A phenylalanine on the loop near the N terminus stands out in a binding site otherwise rich in alanine, valine and leucine. The target is a Ryr domain-containing protein from Catenuloplanes, and the binder is a 67-residue miniprotein with two helices joined by a loop. All structures and binding outcomes here come from computation rather than measurement.

Target sequence: MSVFPIGTVAAVCHAANRALQTAIGDPRPSADIPEPWERAATEASIRAVLAGATPEELHDAWCALKVDDGWRYGPRRDPVTRTHPCLVPYDDLPEAERRKDALFHAIVRVLAGP

Starting binder: MKKKKKKKRIFKRRYKEFIKAVYKIVITNFKPGDSNSWESFLYRLRILIFIISRVSIVLFKFFDNNF

Structure prediction before any mutation:
């Protein structure tokens, strides 16, 4: 069993994502402290990765949940209109988003894996 | 007592593994379209430094609270 509780692994993933956003000049970086729902979603994703989910499977599952919750594609994330730019097929995701997925998987496997 | 000491050893090993994994991902996978330039390397190095810096704060805070 890993020495890192799942909440700690999620905090590392959040910190890494924020650091990446800052380094590439992303205009919409995540908040310093994640909301409880963000932490819960990250922990669910960690469990999925450990169960063998591929980046495409994780993305598809996320899209399905968003669509079920009334979200659709839009060029900018907007919670009022429920639009999100990543509601596209995995193969159409920008490279920057795929890099975030690769980083997430690497962190999870090292810190939460056997 | 042995349990805590063993967990401390595991923490140190995992931290080293974490640094190696982040290095590998950033240096090999985060190329900005063109892989052959000094500018590409400096871009990736900047990303690496930012990630390690921020994540190390989280991990060492966890270490201080638990060991």
């Amino acid at each position: 069993m890993s020495v890192f509780p799942i909440g700690t692994v999620a905090a590392v993933c959040h910190a890494a994502n924020r650091a990446l956003q800052t380094a590439i000049g992303d205009p919409r970086p995540s908040a310093d402290i994640p909301e409880p729902w963000e932490r819960a979603a990250t922990e669910a994703s960690i469990r999925a990765v450990l169960a063998g989910a591929t980046p495409e499977e994780l993305h598809d599952a996320w899209c399905a949940l968003k669509v079920d919750d009334g979200w659709r594609y839009g060029p900018r994330r907007d919670p009022v209109t429920r639009t999100h730019p990543c509601l596209v097929p995995y193969d159409d995701l920008p490279e920057a988003e795929r890099r975030k997925d690769a980083l997430f998987h690497a962190i999870v496997r090292v810190l939460a894996g056997p | 007592m042995k349990k805590k000491k063993k967990k401390k050893r595991i923490f140190k090993r995992r931290y080293k593994e974490f640094i190696k994994a982040v290095y590998k991902i950033v240096i090999t996978n985060f190329k900005p379209g063109d892989s052959n330039s000094w500018e590409s390397f400096l871009y990736r190095l900047r990303i690496l430094i930012f990630i390690i810096s921020r994540v190390s704060i989280v991990l060492f805070k966890f270490f201080d609270n638990n060991f």

Each design mutates the parent sequence, meaning the best binder so far, and is compared with it. Mutations always refer to the binder.

## Design 1: K12W

Does K12W give this binder better predicted affinity than the parent sequence has? Yes, better affinity, and K12W is carried forward.

Neither lysine nor tryptophan at this first-helix position makes steady contact with the target. Elsewhere, binder Phe50 gains packing against target Ala19. The benefit may be indirect, since the contacts at position 12 do not explain it.

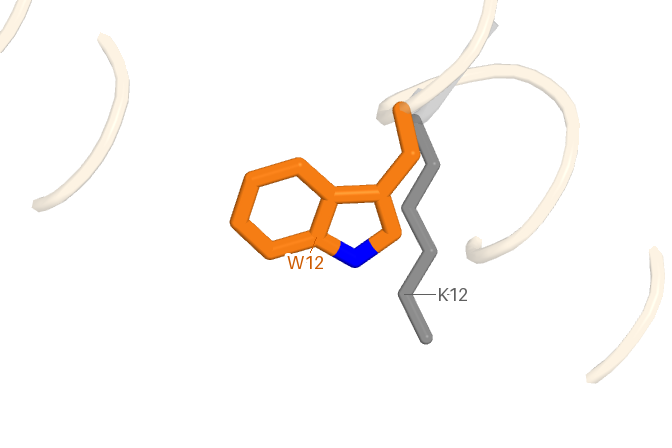
K12W, with the old side chain gray and the new one orange; target residues, blue in these close-ups, are too distant to appear. Throughout, dashed lines are the polar contacts of just the one model drawn; the description keeps to bonds found in a majority of the models.

## Design 2: F18A and L42K

How does the F18A/L42K variant stack up against the parent sequence on predicted binding? Roughly level, so neither mutation is kept.

Phe18, on the first helix, rests against target Ile107 and Leu111, whereas alanine only grazes target Val110 and Leu111. Position 42, on the second helix, has no lasting target contact as leucine or lysine. The ring seems less important than its hydrophobic surroundings suggest.

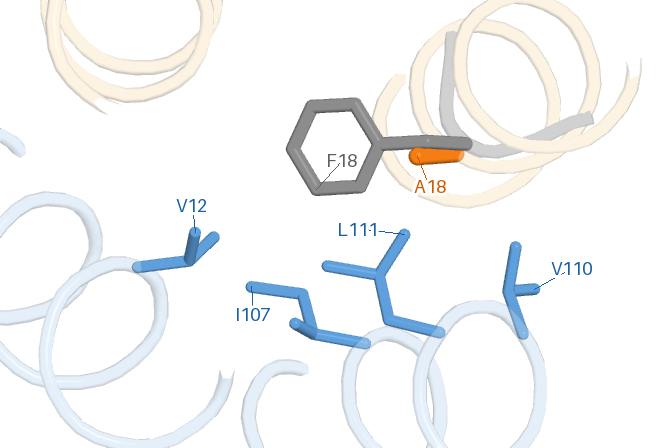
F18A beside target Val12, Ile107, Val110 and Leu111.

## Design 3: F18A

What is the expected effect of F18A alone on complex formation? It is predicted to leave it unaffected, and the parent sequence stays.

Alanine again gives up the ring's packing on target Ile107 and Leu111. Other contacts shift, with binder Ile51 replacing Ile47 against target Leu20, so small adjustments may absorb the loss. This also argues that L42K is not masking a penalty in the previous design.

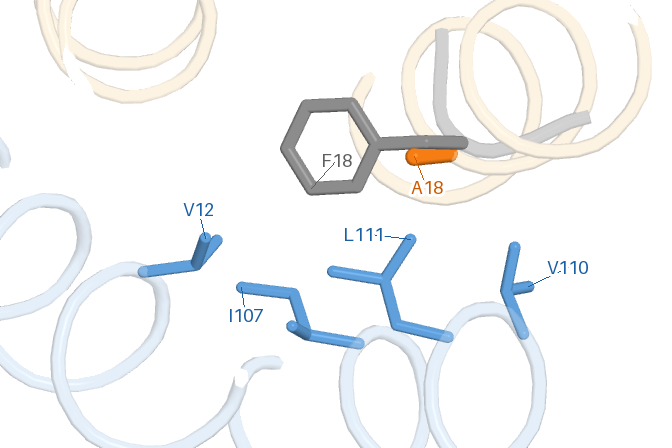
F18A with target Val12, Ile107, Val110 and Leu111.

## Design 4: F62W

Is predicted binding diminished in the F62W variant? No, it is undiminished, but with no gain the mutation is dropped.

Late in the second helix, Phe62 lies against target Phe4, Pro5 and Thr8. Tryptophan keeps these partners, reaches target Val3 and forms a hydrogen bond with Thr8. Either aromatic ring appears to suit this patch, and the extra contacts bring no evident advantage.

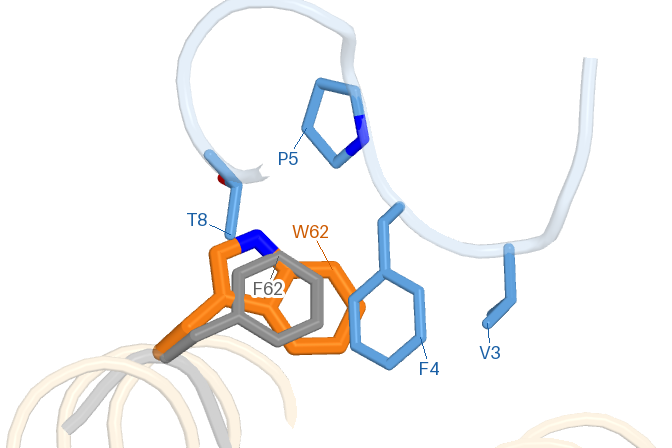
F62W among target Val3, Phe4, Pro5 and Thr8.

## Design 5: F18H and N29F

Do F18H and N29F together do anything to binding at all? Yes, they are predicted to weaken it greatly, and both are discarded.

In the parent sequence, Phe18 contacts target Ile107 and Leu111, while Asn29, at the end of the first helix, hydrogen-bonds through its backbone to target Arg99. The variant cannot be placed reliably on the target. Polar histidine may suit the hydrophobic patch poorly, or phenylalanine may disturb the turn into the binder's loop; the effects cannot be separated.

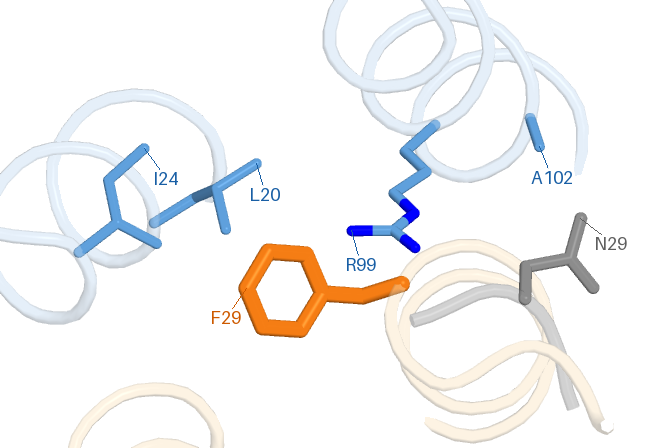
N29F laid onto the earlier design's pose, near target Leu20, Ile24, Arg99 and Ala102.

## Design 6: V22F and N29I

Do V22F and N29I give better predicted affinity than the parent sequence has? No, far poorer affinity, so neither is retained.

On the first helix, Val22 only brushes target Leu103, while phenylalanine presses against Leu103 and Ile107. Ile29 preserves the backbone bond to target Arg99 and adds packing on Arg99, Ala102 and Leu103. Yet binder Lys7, Phe18 and Ile47 lose contact with target Val3, Ile107 and Leu20, respectively, hinting that the added bulk shifts the helices. Both designs with a hydrophobic residue at 29 fare badly, though neither isolates it.

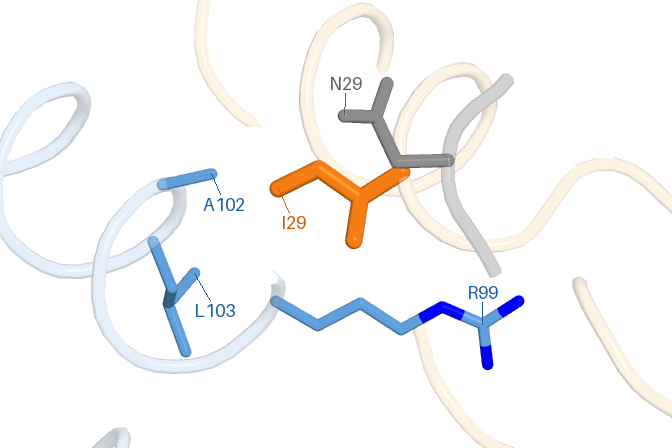
N29I next to target Arg99, Ala102 and Leu103.

## Design 7: F50Y

How does F50Y compare with the parent sequence on predicted binding? About level, and Phe50 remains.

This second-helix ring covers target Ala19, Thr22 and Ala23. Tyrosine holds on to Thr22 and Ala23 but loses Ala19, and its hydroxyl gains no hydrogen bond to the target. A flat ring over these small side chains seems to serve in either form.

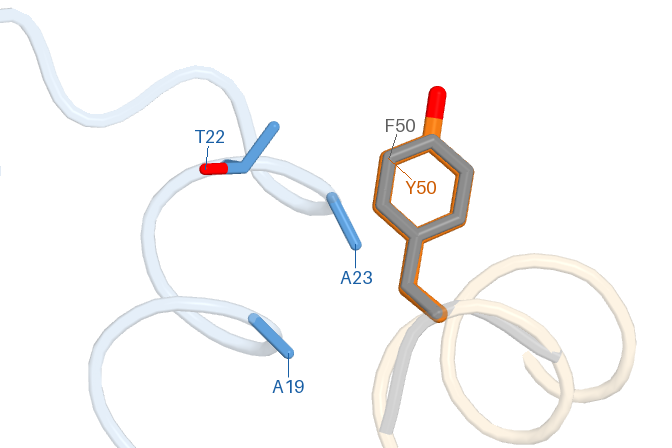
F50Y over target Ala19, Thr22 and Ala23.

## Design 8: F11W

What is F11W expected to do to complex formation? Complex formation is predicted to be disfavoured, and the mutation is dropped.

Phe11, on the first helix, packs against target Phe4, and so does tryptophan. The contacts therefore leave the decline unexplained. Possibly the larger ring fits less comfortably where several binder side chains converge on Phe4.

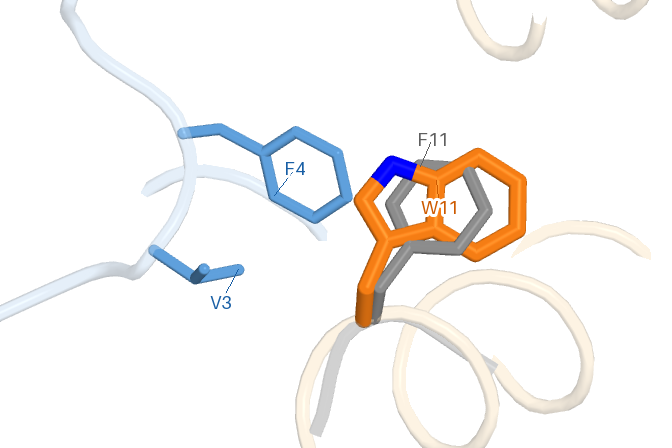
F11W beside target Val3 and Phe4.

## Design 9: V22L

Is predicted binding diminished in the V22L variant? No, it is essentially unchanged, and the parent sequence stands.

Valine skims target Leu103, and leucine skims both Leu103 and Ile107. Binder Phe18 gains target Val12 and Val110, while binder Arg14 loses its hydrogen bond to the backbone of target Pro114. There appears to be room for a somewhat larger aliphatic side chain here, but no reward for it.

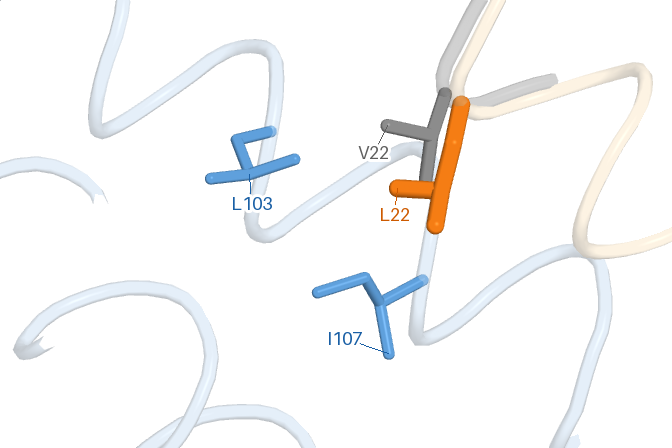
V22L near target Leu103 and Ile107.

## Design 10: P32I and R46K

Do P32I and R46K do anything to binding at all? Not really; the pair is predicted to be neutral and is not adopted.

Loop position 32 makes only glancing contact with target Arg99, as proline or isoleucine. On the second helix, Arg46 leans on target Ala23 and hydrogen-bonds to its backbone, and lysine does likewise. Binder Ile47 slips off Ala23 without apparent cost.

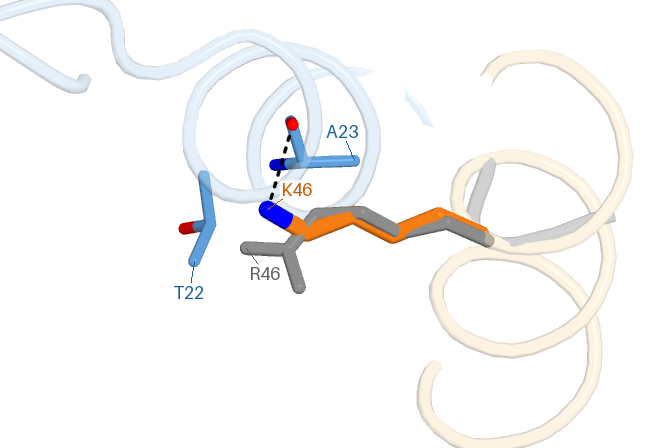
R46K beside target Thr22 and Ala23.

## Design 11: F11W and L59I

Do F11W and L59I give better predicted affinity than the parent sequence has? No, much poorer affinity, and both are set aside.

Trp11 retains target Phe4 and adds Val3. On the second helix, Ile59 contacts target Phe4 and Val12 just as leucine does. Binder Lys7 loses target Val3, and binder Ile51 loses target Leu103. The decline exceeds that of F11W alone, suggesting that isoleucine, branched close to the backbone, fits less well than leucine, at least alongside Trp11.

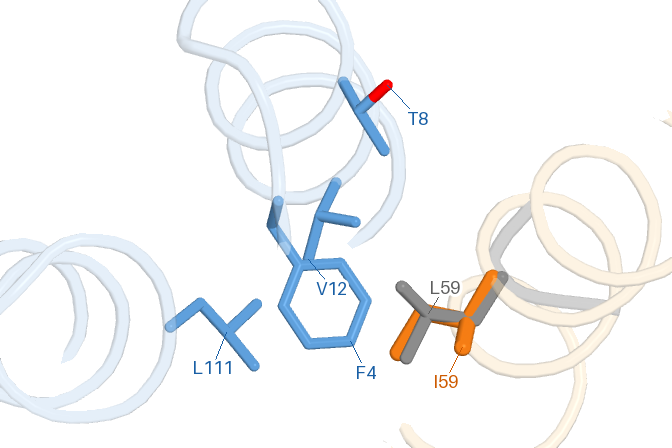
L59I among target Phe4, Thr8, Val12 and Leu111.

## Design 12: I25L and R54A

How does the I25L/R54A variant stack up against the parent sequence on predicted binding? Ahead of it, so both mutations join K12W in the new parent sequence.

On the first helix, Ile25 contacts target Ala106, whereas leucine settles against Ala102 and Leu103. On the second, Arg54 lies against target Ala19 with its positive charge near target Arg18. Alanine removes that pairing of like charges and packs on target Ala15. Relief of repulsion and a better fit at 25 are both plausible causes, and neither mutation is tested alone.

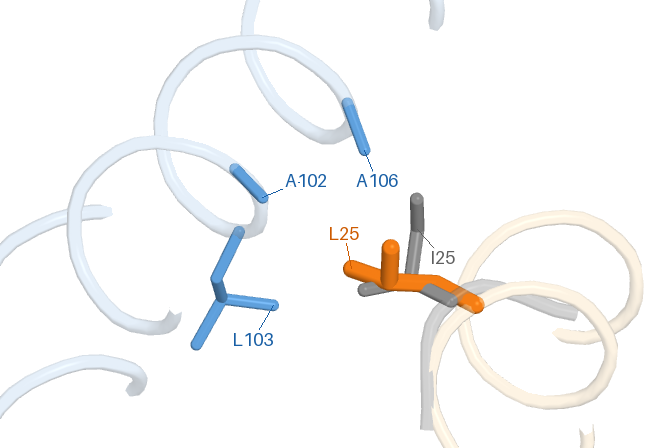
I25L with target Ala102, Leu103 and Ala106.

## Design 13: L59N

What is the expected effect of L59N on complex formation? It is predicted to be strongly disfavoured, and Leu59 stays.

Leucine bridges target Phe4 and Val12; with asparagine, no dependable bound arrangement emerges. The side chains are similar in size, so the likely problem is burying a polar amide against nonpolar groups that cannot satisfy its hydrogen bonds.

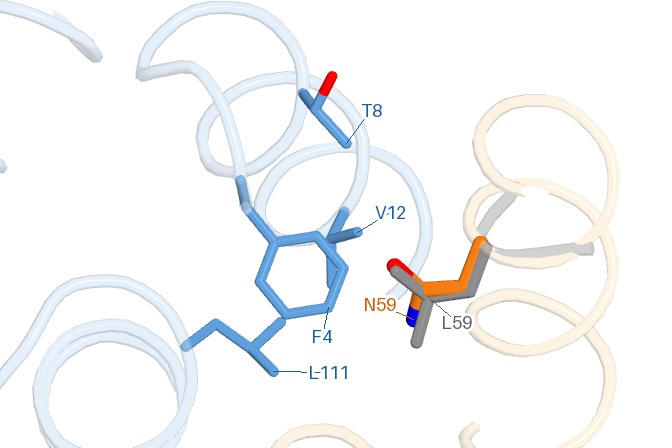
L59N laid onto the earlier design's pose, among target Phe4, Thr8, Val12 and Leu111.

## Design 14: F18A and D64K

Is predicted binding diminished in the F18A/D64K variant? No, it holds about steady, and neither mutation is carried forward.

Phe18 now packs only on target Ile107, which alanine trades for light contact with Val110 and Leu111. Binder Leu59 gains target Leu111, perhaps compensating. The charge reversal at 64, near the end of the second helix, involves no steady target contact before or after.

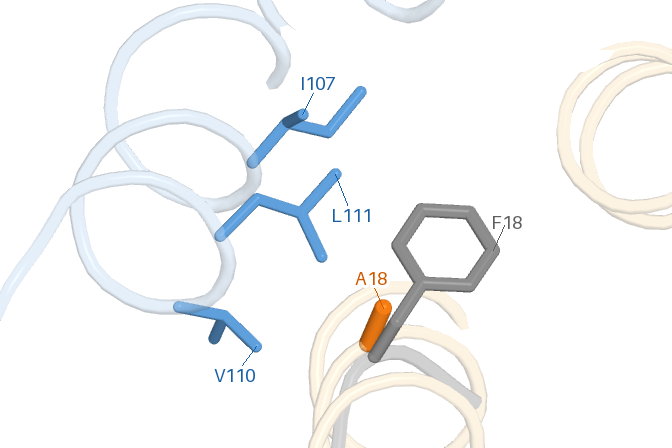
F18A near target Ile107, Val110 and Leu111.

## Design 15: F30E and I47P

Do F30E and I47P do anything to binding at all? Yes, they are predicted to weaken it severely, and both are discarded.

Loop residue Phe30 packs on target Leu20 and Arg99 and bonds to Arg99 through its backbone. Glutamate keeps none of this, despite a charge complementary to arginine, and binder Lys31 also loses its backbone bond to Arg99. Ile47 spans target Leu20, Ala23 and Ile24, but proline reaches only Ala23 and may kink the second helix. Either mutation could be responsible.

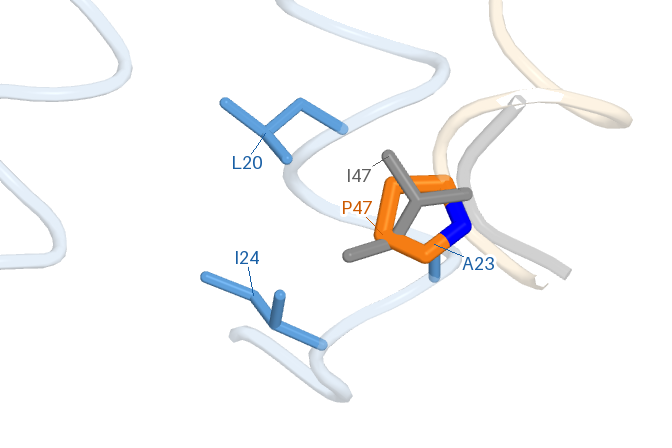
I47P beside target Leu20, Ala23 and Ile24.

## Design 16: R46K

Does R46K alone give better predicted affinity than the parent sequence has? No, about equal affinity, so Arg46 remains.

Lysine reproduces arginine's packing on target Ala23 and its hydrogen bond to that backbone. A long side chain with a hydrogen-bond donor at its tip seems sufficient.

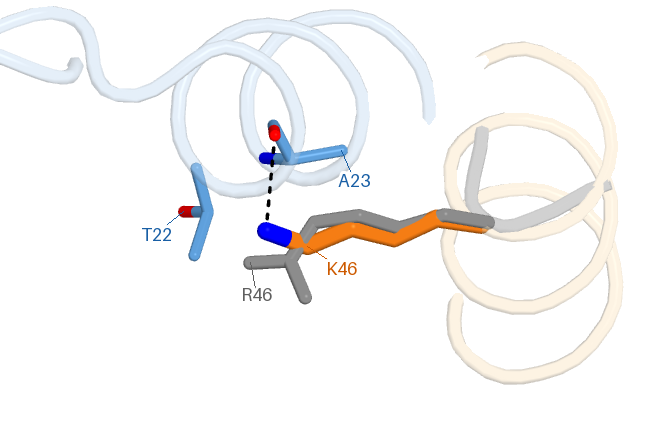
R46K with target Thr22 and Ala23.

## Design 17: R14K

How does R14K compare with the parent sequence on predicted binding? Roughly level, and the mutation is not kept.

From the first helix, Arg14 packs on target Phe4 and hydrogen-bonds to the backbone of target Val110, Gly113 and Pro114. Lysine preserves all of this and adds target Leu111. Both can plausibly lay a hydrocarbon stem against the ring while offering a positive tip to backbone oxygens.

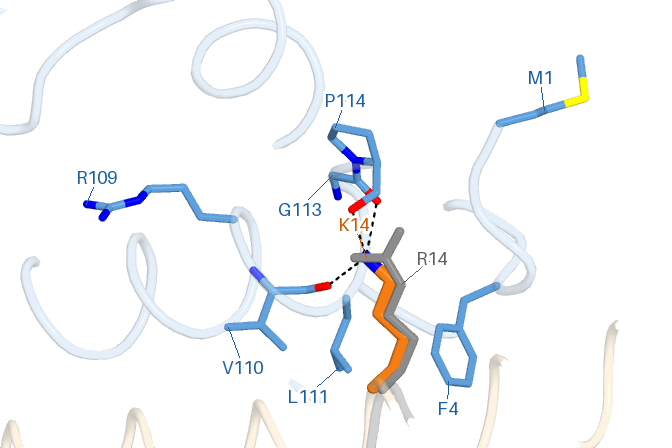
R14K among target Met1, Phe4, Arg109, Val110, Leu111, Gly113 and Pro114.

## What the target wants

The best binder overall is design 12, which carries K12W, I25L and R54A and is predicted to bind far better than the starting sequence.

Final binder: MKKKKKKKRIFWRRYKEFIKAVYKLVITNFKPGDSNSWESFLYRLRILIFIISAVSIVLFKFFDNNF

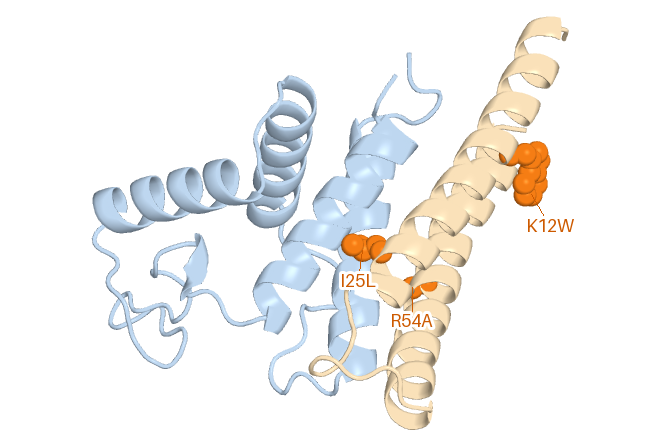
The final complex, with the target pale blue, the binder pale orange and the side chains that differ from the start as orange spheres.

The predictions favor a close hydrophobic fit around target Phe4 and Val12. Binder position 59 does best with leucine and 11 with phenylalanine, while 62 accepts phenylalanine or tryptophan. Binder Val55 and Val58 also cover Val12 but are untested.

Around target Leu20, Ala23 and Arg99, the modelled interface rests on binder Phe30, Ile47 and an aromatic ring at 50. Arginine or lysine serves at 14 and 46, where the partners are target backbone atoms. Leu25 with Ala54 is favored as a pair, and Trp12 helps without steady target contact. Position 18 tolerates alanine, and 22 takes valine or leucine.

The predictions argue against a polar residue at 59 and tryptophan at 11. Evidence from paired mutations also cautions against bulky hydrophobic residues at 29, glutamate at 30 with proline at 47, and positive charge near target Arg18. Extra contacts alone do not ensure better predicted binding.